# Refining a minibinder against a cyanobacterial carbonic anhydrase

The starting design is a 72-residue minibinder, and its target is a carbonic anhydrase from Cyanophyceae. All structures and binding outcomes here are predicted by computer, and none is measured.

Target sequence: MNHRRIEEILQNNRSWAAQQQQIDPNYFKTLSVGQTPRYLYIGCSDSRLPLTQFMQTEPGEVFVHRNIANQVCLTDINLLSILEYAIDYLHVEHILVCGHYYCGGIQAAFEGVTAVLVDSWVNPIRELYLQNREEIDELSSRESKLNRLAELNVKAQVKNLYQTSIMRNALREDRAPQVHGWVLELQTGLIKDLDISTEGWHLYPSCPTP

Starting design: GSDDMEIYLFANAEETEEFISRYRDLIRRVERKRRPGGIIVTKYYIEMDGEEYVIMAIQYPNGNYLVARWEA

Predicted complex (target, then binder):
Amino acid sequence: MNHRRIEEILQNNRSWAAQQQQIDPNYFKTLSVGQTPRYLYIGCSDSRLPLTQFMQTEPGEVFVHRNIANQVCLTDINLLSILEYAIDYLHVEHILVCGHYYCGGIQAAFEGVTAVLVDSWVNPIRELYLQNREEIDELSSRESKLNRLAELNVKAQVKNLYQTSIMRNALREDRAPQVHGWVLELQTGLIKDLDISTEGWHLYPSCPTP
Amino acid sequence: GSDDMEIYLFANAEETEEFISRYRDLIRRVERKRRPGGIIVTKYYIEMDGEEYVIMAIQYPNGNYLVARWEA
């Protein structure tokens, strides 16, 4: 029955577009002029993450990047191009690094996966687990271990953002966006705002003395 | 070293002030401005071992701080 679902999507799209034009005849014309988003969203590709619904945003407000386990990889030209465009050309005010609980990419890193490319992609998360093994292993359940690793991963990706030349140049020129670390709780639909500087876990080295 | 930027994230003003205080006697000039969105940016121009550095402290509306330090 996949054939009927595709045709239904196209029919639903036509109905939706007609409804929008009936409400506002200029709706799509206005959208076609350009975009001035205030936010860059970097999130997971997980199909359960309806961005515009849980953020309650309108078209044009959020510039979007998604990958498995919401990673900021310093050698990923795809992400780096999106970051450059968002900061240097769109002038976003905020970057939202948004992970989620029950993430398949976190599970793949923690328990392993036979998908060769996915396994290579999540290896930095596996390294992160090893660096935090004492904290994670003391948690009482598999669920709490995986969800804590998802939180630590968001914090690590925020740190990676600040390592990019794009962010460093924006900081030097006093035009850098504020960065936020979020986790979506799939079982509640609520955003948990990770305090990336207050959990007693520092994302940066100790300050040297002069 | 214009490419060597150190970045620190602090939870509160106390940690930020403690960091800045380590350079107190080296500060030669201070500039402060407000960016849109309630962001406050303070730049400290310091001289250390014959080199010039900038320390920039950014105070965000949510109470978090970013401090960046680089050689001018």
């Amino acid at each position: 029955m996949n054939h009927r679902r595709i045709e239904e999507i196209l029919q639903n799209n036509r109905s939706w577009a007609a409804q929008q034009q009936q409400i506002d005849p200029n709706y799509f014309k206005t959208l076609s002029v350009g975009q001035t988003p205030r936010y860059l969203y970097i999130g997971c590709s997980d199909s359960r993450l309806p961005l515009t619904q849980f953020m309650q945003t309108e078209p044009g407000e959020v510039f979007v990047h998604r990958n498995i386990a919401n990673q900021v990889c310093l050698t990923d030209i795809n992400l780096l191009s999106i970051l450059e465009y968002a900061i240097d050309y769109l002038h976003v005010e905020h970057i939202l690094v948004c992970g989620h609980y029950y993430c398949g990419g976190i599970q793949a890193a923690f328990e392993g996966v036979t998908a060769v490319l996915v396994d290579s992609w999540v290896n930095p998360i596996r390294e992160l687990y090893l660096q935090n093994r004492e904290e994670i292993d003391e948690l009482s359940s598999r669920e709490s271990k995986l969800n804590r690793l998802a939180e630590l991963n968001v914090k690590a990706q925020v740190k990676n953002l600040y390592q990019t030349s794009i962010m460093r140049n924006a900081l030097r020129e006093d035009r850098a966006p504020q960065v936020h670390g979020w986790v979506l709780e799939l079982q509640t639909g609520l955003i948990k705002d990770l305090d990336i500087s207050t959990e007693g876990w520092h994302l940066y080295p100790s300050c040297p003395t002069p | 070293g214009s490419d060597d930027m150190e970045i620190y994230l602090f939870a509160n003003a106390e940690e930020t002030e403690e960091f800045i205080s380590r350079y107190r006697d080296l500060i030669r000039r201070v500039e402060r401005k407000r960016r849109p969105g309630g962001i406050i940016v303070t730049k400290y121009y310091i001289e250390m071992d014959g080199e010039e550095y900038v320390i920039m402290a950014i105070q965000y509306p949510n109470g978090n701080y970013l401090v960046a330090r680089w050689e001018a």

The binder sits with its strands against the target's C-terminal region. On its first strand, M5, I7 and L9 cover a patch formed by target Y162, R168, L171, R172 and I196. Binder M56 and L66 also meet target L171, while binder K33 and R35 form salt bridges with target D174.

Each round is compared with the parent sequence, the best design so far. Below, residues numbered up to 72 are the binder's, and higher numbers are the target's.

## Round 1: K33R

K33, on the second strand, pairs with target D174. Under the K33R variant, interaction with the target is predicted to be essentially unaffected, so the parent stays.

Arginine keeps the salt bridge and adds a hydrogen bond to the D174 backbone. One long cation apparently serves as well as the other.

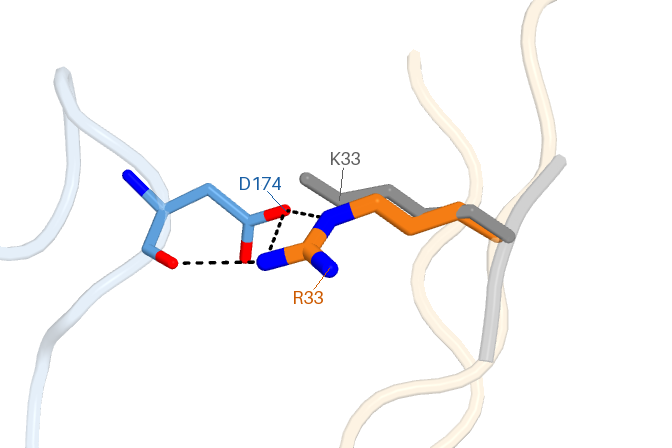
K33R beside target D174, with the old side chain in gray, the new one in orange and target residues in blue. Here and below, any dashes link polar atoms that lie close in one sampled model; the text goes by what most predictions agree on, which may be fewer bonds.

## Round 2: S2Y/L9Y/R35I

The S2 backbone bonds to target R172, L9 rests on I196, and R35 engages D174, R175 and A176. The predicted binding outcome, against the parent sequence, is a large loss.

Y2 lies on P205 and Y9 reaches S197 and W201, but I35 has no lasting contact. Losing arginine's salt bridge and hydrogen bond may outweigh the new packing, though the three effects cannot be separated.

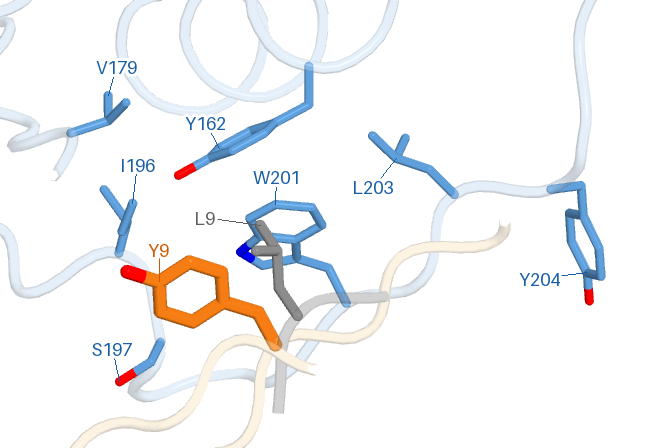
L9Y among target residues including I196, S197 and W201.

## Round 3: R22S/K33N/K43V

Helix residue R22 makes no persistent target contact, K33 pairs with D174, and K43 grazes R172. The variant's computed affinity is far lower than the parent's.

No reliable bound arrangement emerges. Removing three positive charges might weaken attraction to D174 or unsettle the binder itself.

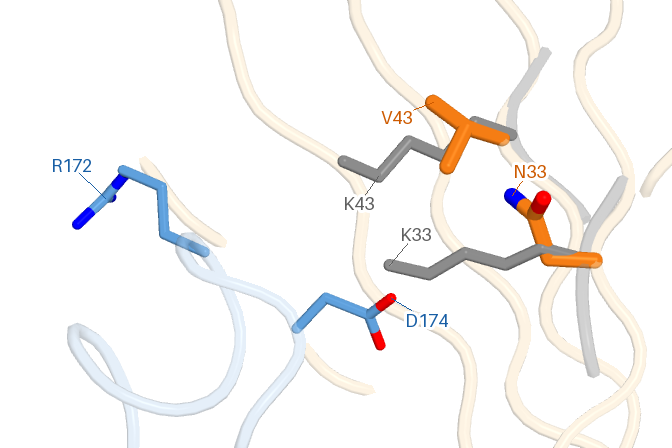
K33N/K43V near target R172 and D174, with the variant laid onto the earlier pose.

## Round 4: D4E/E6W

Neither D4, just before the first strand, nor E6, within it, holds a steady contact. Under D4E/E6W, modelled interaction with the target is favoured, and this becomes the parent sequence.

E4 lies against target Y204, while W6 packs on and hydrogen-bonds to H202. The binder shifts, and M5 and I7 form backbone hydrogen bonds with L203 and W201. Together, the larger side chains seem to help the first strand pair with the target's strand.

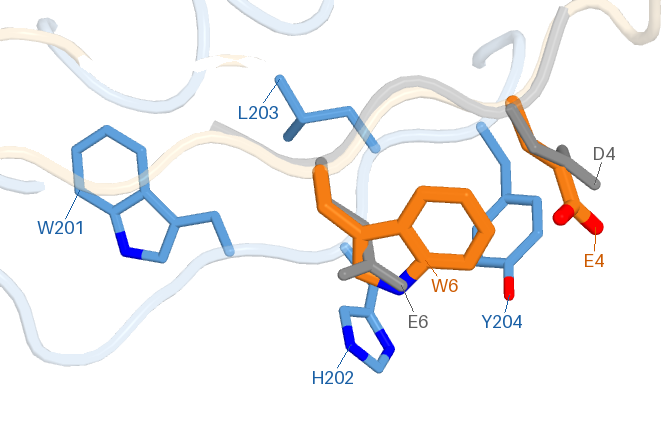
D4E/E6W along target W201 to Y204, with the old binder laid onto the new pose.

## Round 5: A11H

A11, in the loop after the first strand, only brushes target S197. The predicted result is a gain over the parent, and A11H is carried forward.

Histidine packs against D195 and S197 and hydrogen-bonds to the D195 backbone. Binder N64 also bonds to D195, although N62 loses its bond to Q178. A larger polar side chain probably bridges a gap that alanine leaves open.

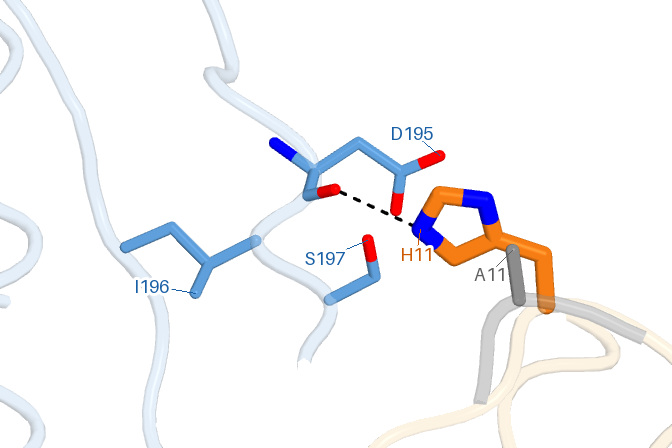
A11H beside target D195, I196 and S197.

## Round 6: S2E/L9G/L66V

S2 now skims target R172. L9 nestles among I196, S197, T198 and W201, and L66, on the fifth strand, covers Y162 and L171. Predicted affinity is much lower than the parent's.

E2 makes a backbone bond to R172, but G9 retains only a backbone bond to T198, and V66 scarcely reaches Y162. Shrinking both leucines likely leaves the hydrophobic patch underfilled.

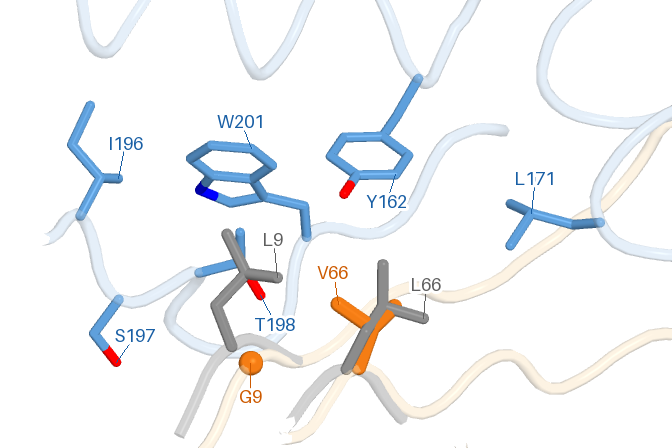
L9G/L66V facing target Y162, L171, I196 and W201.

## Round 7: L9M/N62F/L66F

L9 and L66 fill that same patch, while loop residue N62 lightly touches target Q178. Binding is predicted to be disfavoured.

M9 and F66 preserve the leucines' contacts, with M9 adding Y162, but F62 finds no partner. Binder H11 and N64 lose their hold on D195, which may explain why retained hydrophobic packing is not enough.

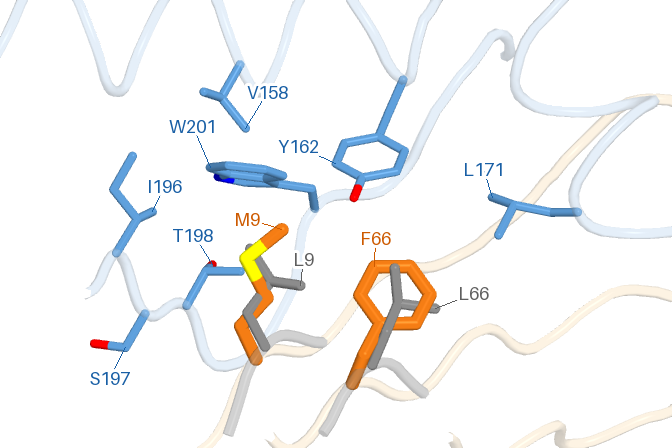
L9M/L66F near target Y162, L171, I196 and W201.

## Round 8: R35L/N64Y/W70Q

R35 bonds to target D174 and A176, N64 bonds to D195, and W70 lies on R172. The computed outcome is a heavy loss against the parent.

The variant has no dependable pose. Separate anchors change at once, so the cost cannot be assigned to any one.

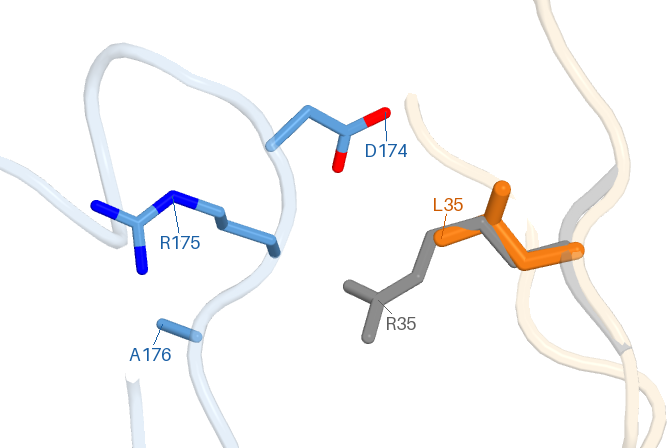
R35L near target D174, R175 and A176, with the variant laid onto the earlier pose.

## Round 9: F10Y

F10, on the first strand, makes glancing contact with target T198. The variant's predicted affinity is about the same, and the parent is retained.

Tyrosine touches T198 just as lightly, and its hydroxyl seemingly has nothing to bond with.

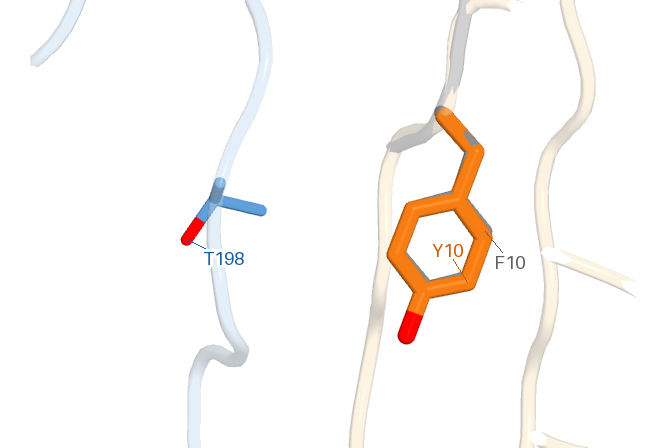
F10Y beside target T198.

## Round 10: L9P/M56K/Y60F

L9 combines packing with a backbone bond to target T198. On the fourth strand, M56 meets L171 and Y60 meets Q178. Modelled interaction is strongly disfavoured.

F60 keeps its contact, and K56 forms a salt bridge with D174 as R35 loses its own. P9 packs only on W201 and no longer bonds to T198. Proline lacks a backbone NH and suits strands poorly, making it a plausible contributor.

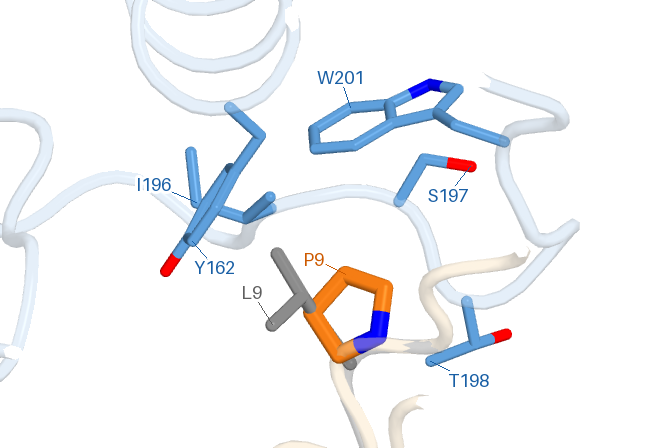
L9P near target I196, S197, T198 and W201.

## Round 11: M56V

M56 rests against target L171. The predicted outcome is a wash, so methionine stays.

The shorter valine loses steady contact with the target. This suggests that M56's packing adds little, perhaps because other binder residues also cover L171.

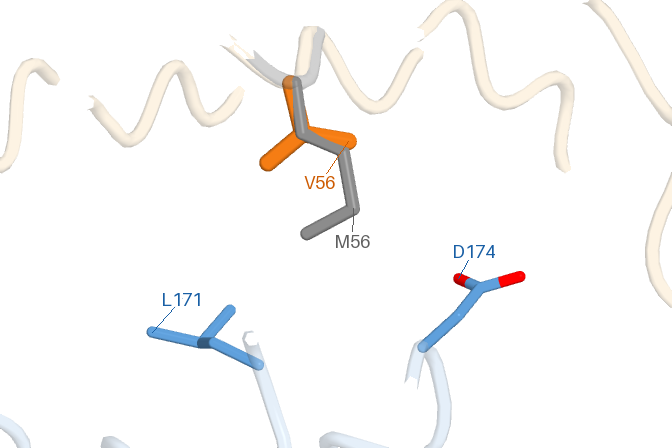
M56V near target L171 and D174.

## Round 12: K33Y/N62D/N64R

K33 pairs with target D174, N62 grazes Q178, and N64 hydrogen-bonds to D195. Computed affinity is higher, and all three substitutions enter the parent sequence.

Y33 packs on and hydrogen-bonds to D174, D62 bonds to Q178, and R64 forms salt bridges with D193 and D195. Arginine's reach and charge suit that acidic pair, though the gain belongs to the whole set. Position 33 evidently need not be positive here.

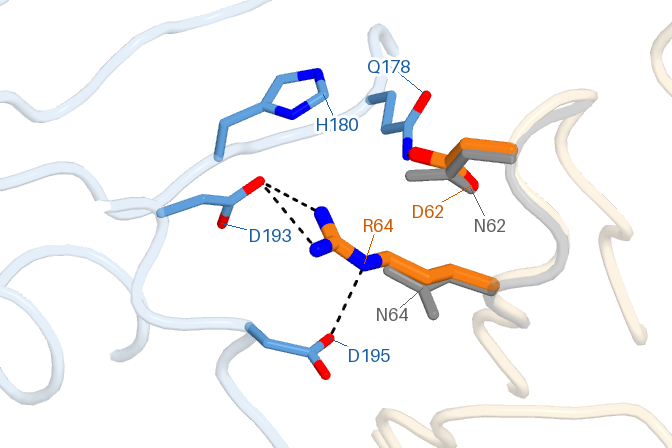
N62D/N64R near target Q178, H180, D193 and D195.

## Round 13: W6L/Y60K

W6 packs on target H202 and Y60 on Q178. Under W6L/Y60K, interaction is predicted to be disfavoured.

L6 still meets H202, but K60 only skims Q178 and V179, and binder D62 loses its bond to Q178. The broad aromatic rings may offer better packing surfaces at one or both sites.

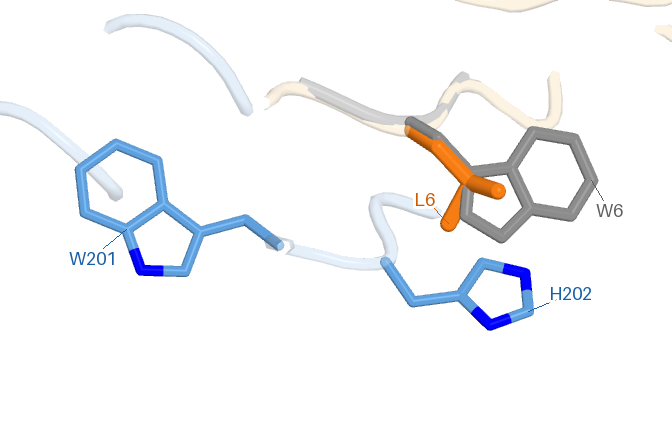
W6L beside target W201 and H202.

## Round 14: E4L/M5W/R64G

E4 contacts target H202 and Y204, M5 packs on R168, L171 and R172, and R64 pairs with D193 and D195. The modelled outcome is a loss.

W5 preserves methionine's contacts, but L4 hardly reaches H202 and G64 gives up the salt bridges. The missing polar interactions are a likely cause.

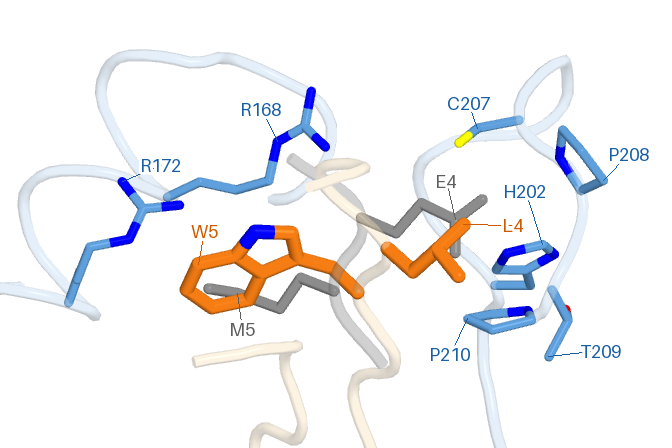
E4L/M5W near target residues including R168, R172 and H202.

## Round 15: E4D/M5K

E4 hydrogen-bonds to target H202 and packs on Y204, while M5 adds a backbone bond to L203 alongside its packing. Predicted affinity falls far below the parent's.

D4 loses contact, K5 only brushes W201 and L203, and binder D3 releases R168 and R172. Aspartate may be too short, and lysine's charge is probably unwelcome beside the target's arginines.

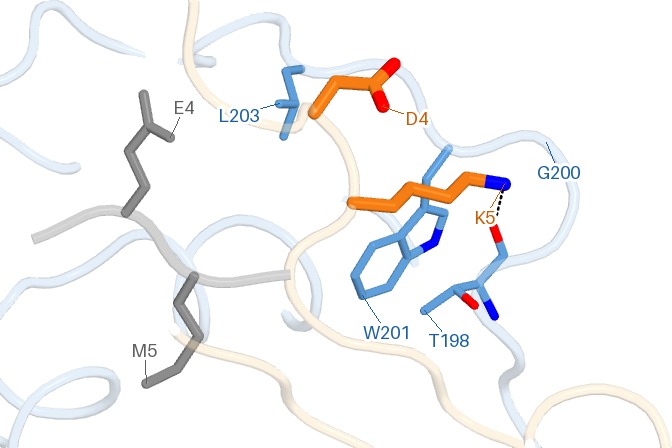
E4D/M5K near target G200, W201 and L203, with the old binder laid onto the new pose.

## Round 16: L66D

L66 covers target Y162 and L171. Under L66D, predicted interaction is sharply disfavoured.

No convincing pose remains. As a lone substitution, this points directly at position 66, where burying a carboxylate against hydrophobic side chains is probably costly.

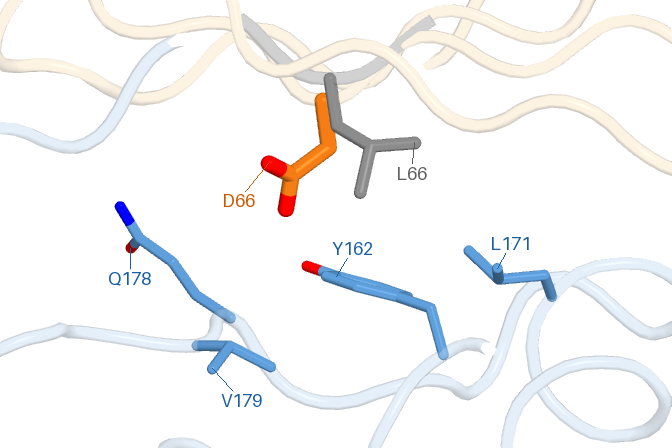
L66D near target Y162 and L171, with the variant laid onto the earlier pose.

## Round 17: M5S/I7L/L9I

Along the first strand, M5 covers target R168, L171 and R172, I7 meets Y162, W201 and L203, and L9 spans I196 to T198 plus W201. The computed outcome is a loss.

The backbone pairing survives, and L7 matches isoleucine's contacts. However, S5 trades methionine's packing for an R172 hydrogen bond and contact with L203, and I9 misses I196. Strand pairing seems to need well-fitted side chains too.

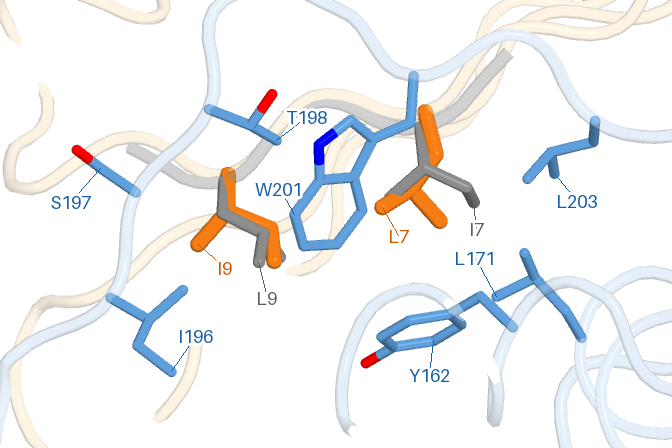
I7L/L9I among target Y162, I196, W201 and L203.

## Round 18: Y33E/Y60D

Y33 engages target D174 and Y60 rests on Q178. Expected affinity is far lower than the parent's.

The binder shifts, E33 loses contact, and D60 merely grazes target I77. Repulsion between E33 and D174 and the loss of aromatic packing could both contribute.

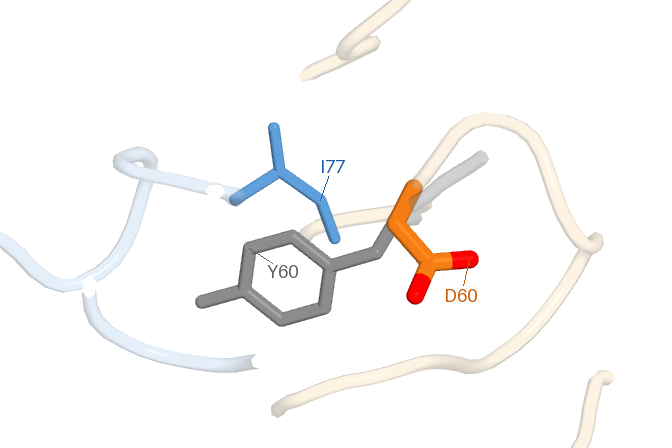
Y60D near target I77, with the old binder laid onto the new pose.

## What this target wants from a binder

The best design comes from round 12 and carries D4E/E6W/A11H/K33Y/N62D/N64R. It is predicted to bind far better than the start, with a confidently modelled interface.

Final design: GSDEMWIYLFHNAEETEEFISRYRDLIRRVERYRRPGGIIVTKYYIEMDGEEYVIMAIQYPDGRYLVARWEA

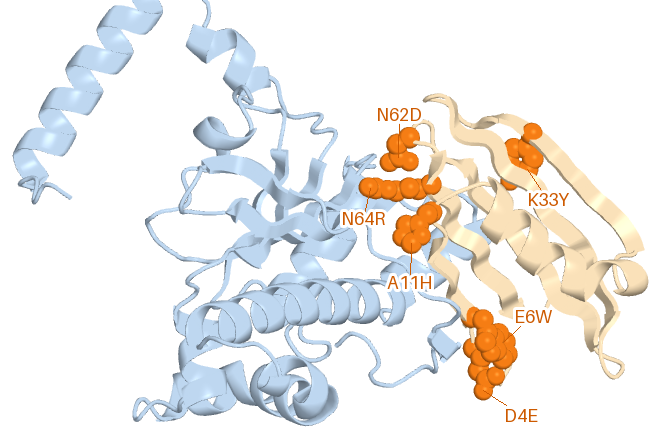
The final complex, with the target in pale blue, the binder in pale orange and side chains that differ from the start as orange spheres.

The predictions favour a first strand whose backbone pairs with target T198, W201 and L203. Hydrophobic M5, I7, L9 and L66 fill the adjoining surface around target Y162, L171 and I196, with the clearest evidence at position 66. E4 and W6 together extend the interface over target H202 and Y204.

Around this core, they favour polar partners with enough reach: H11 for target D195, R64 for D193 and D195, and D62 beside aromatic Y60 for Q178. Target D174 is met by R35 and by a hydrogen-bond donor at position 33. Positions 10 and 56 tolerate the conservative changes tried.

Above all, the predictions argue against an acidic residue at position 66. More tentatively, because these changes came in groups, they disfavour lysine or serine at 5, glycine or proline at 9, an acid facing target D174, and removal of the arginines at 35 and 64.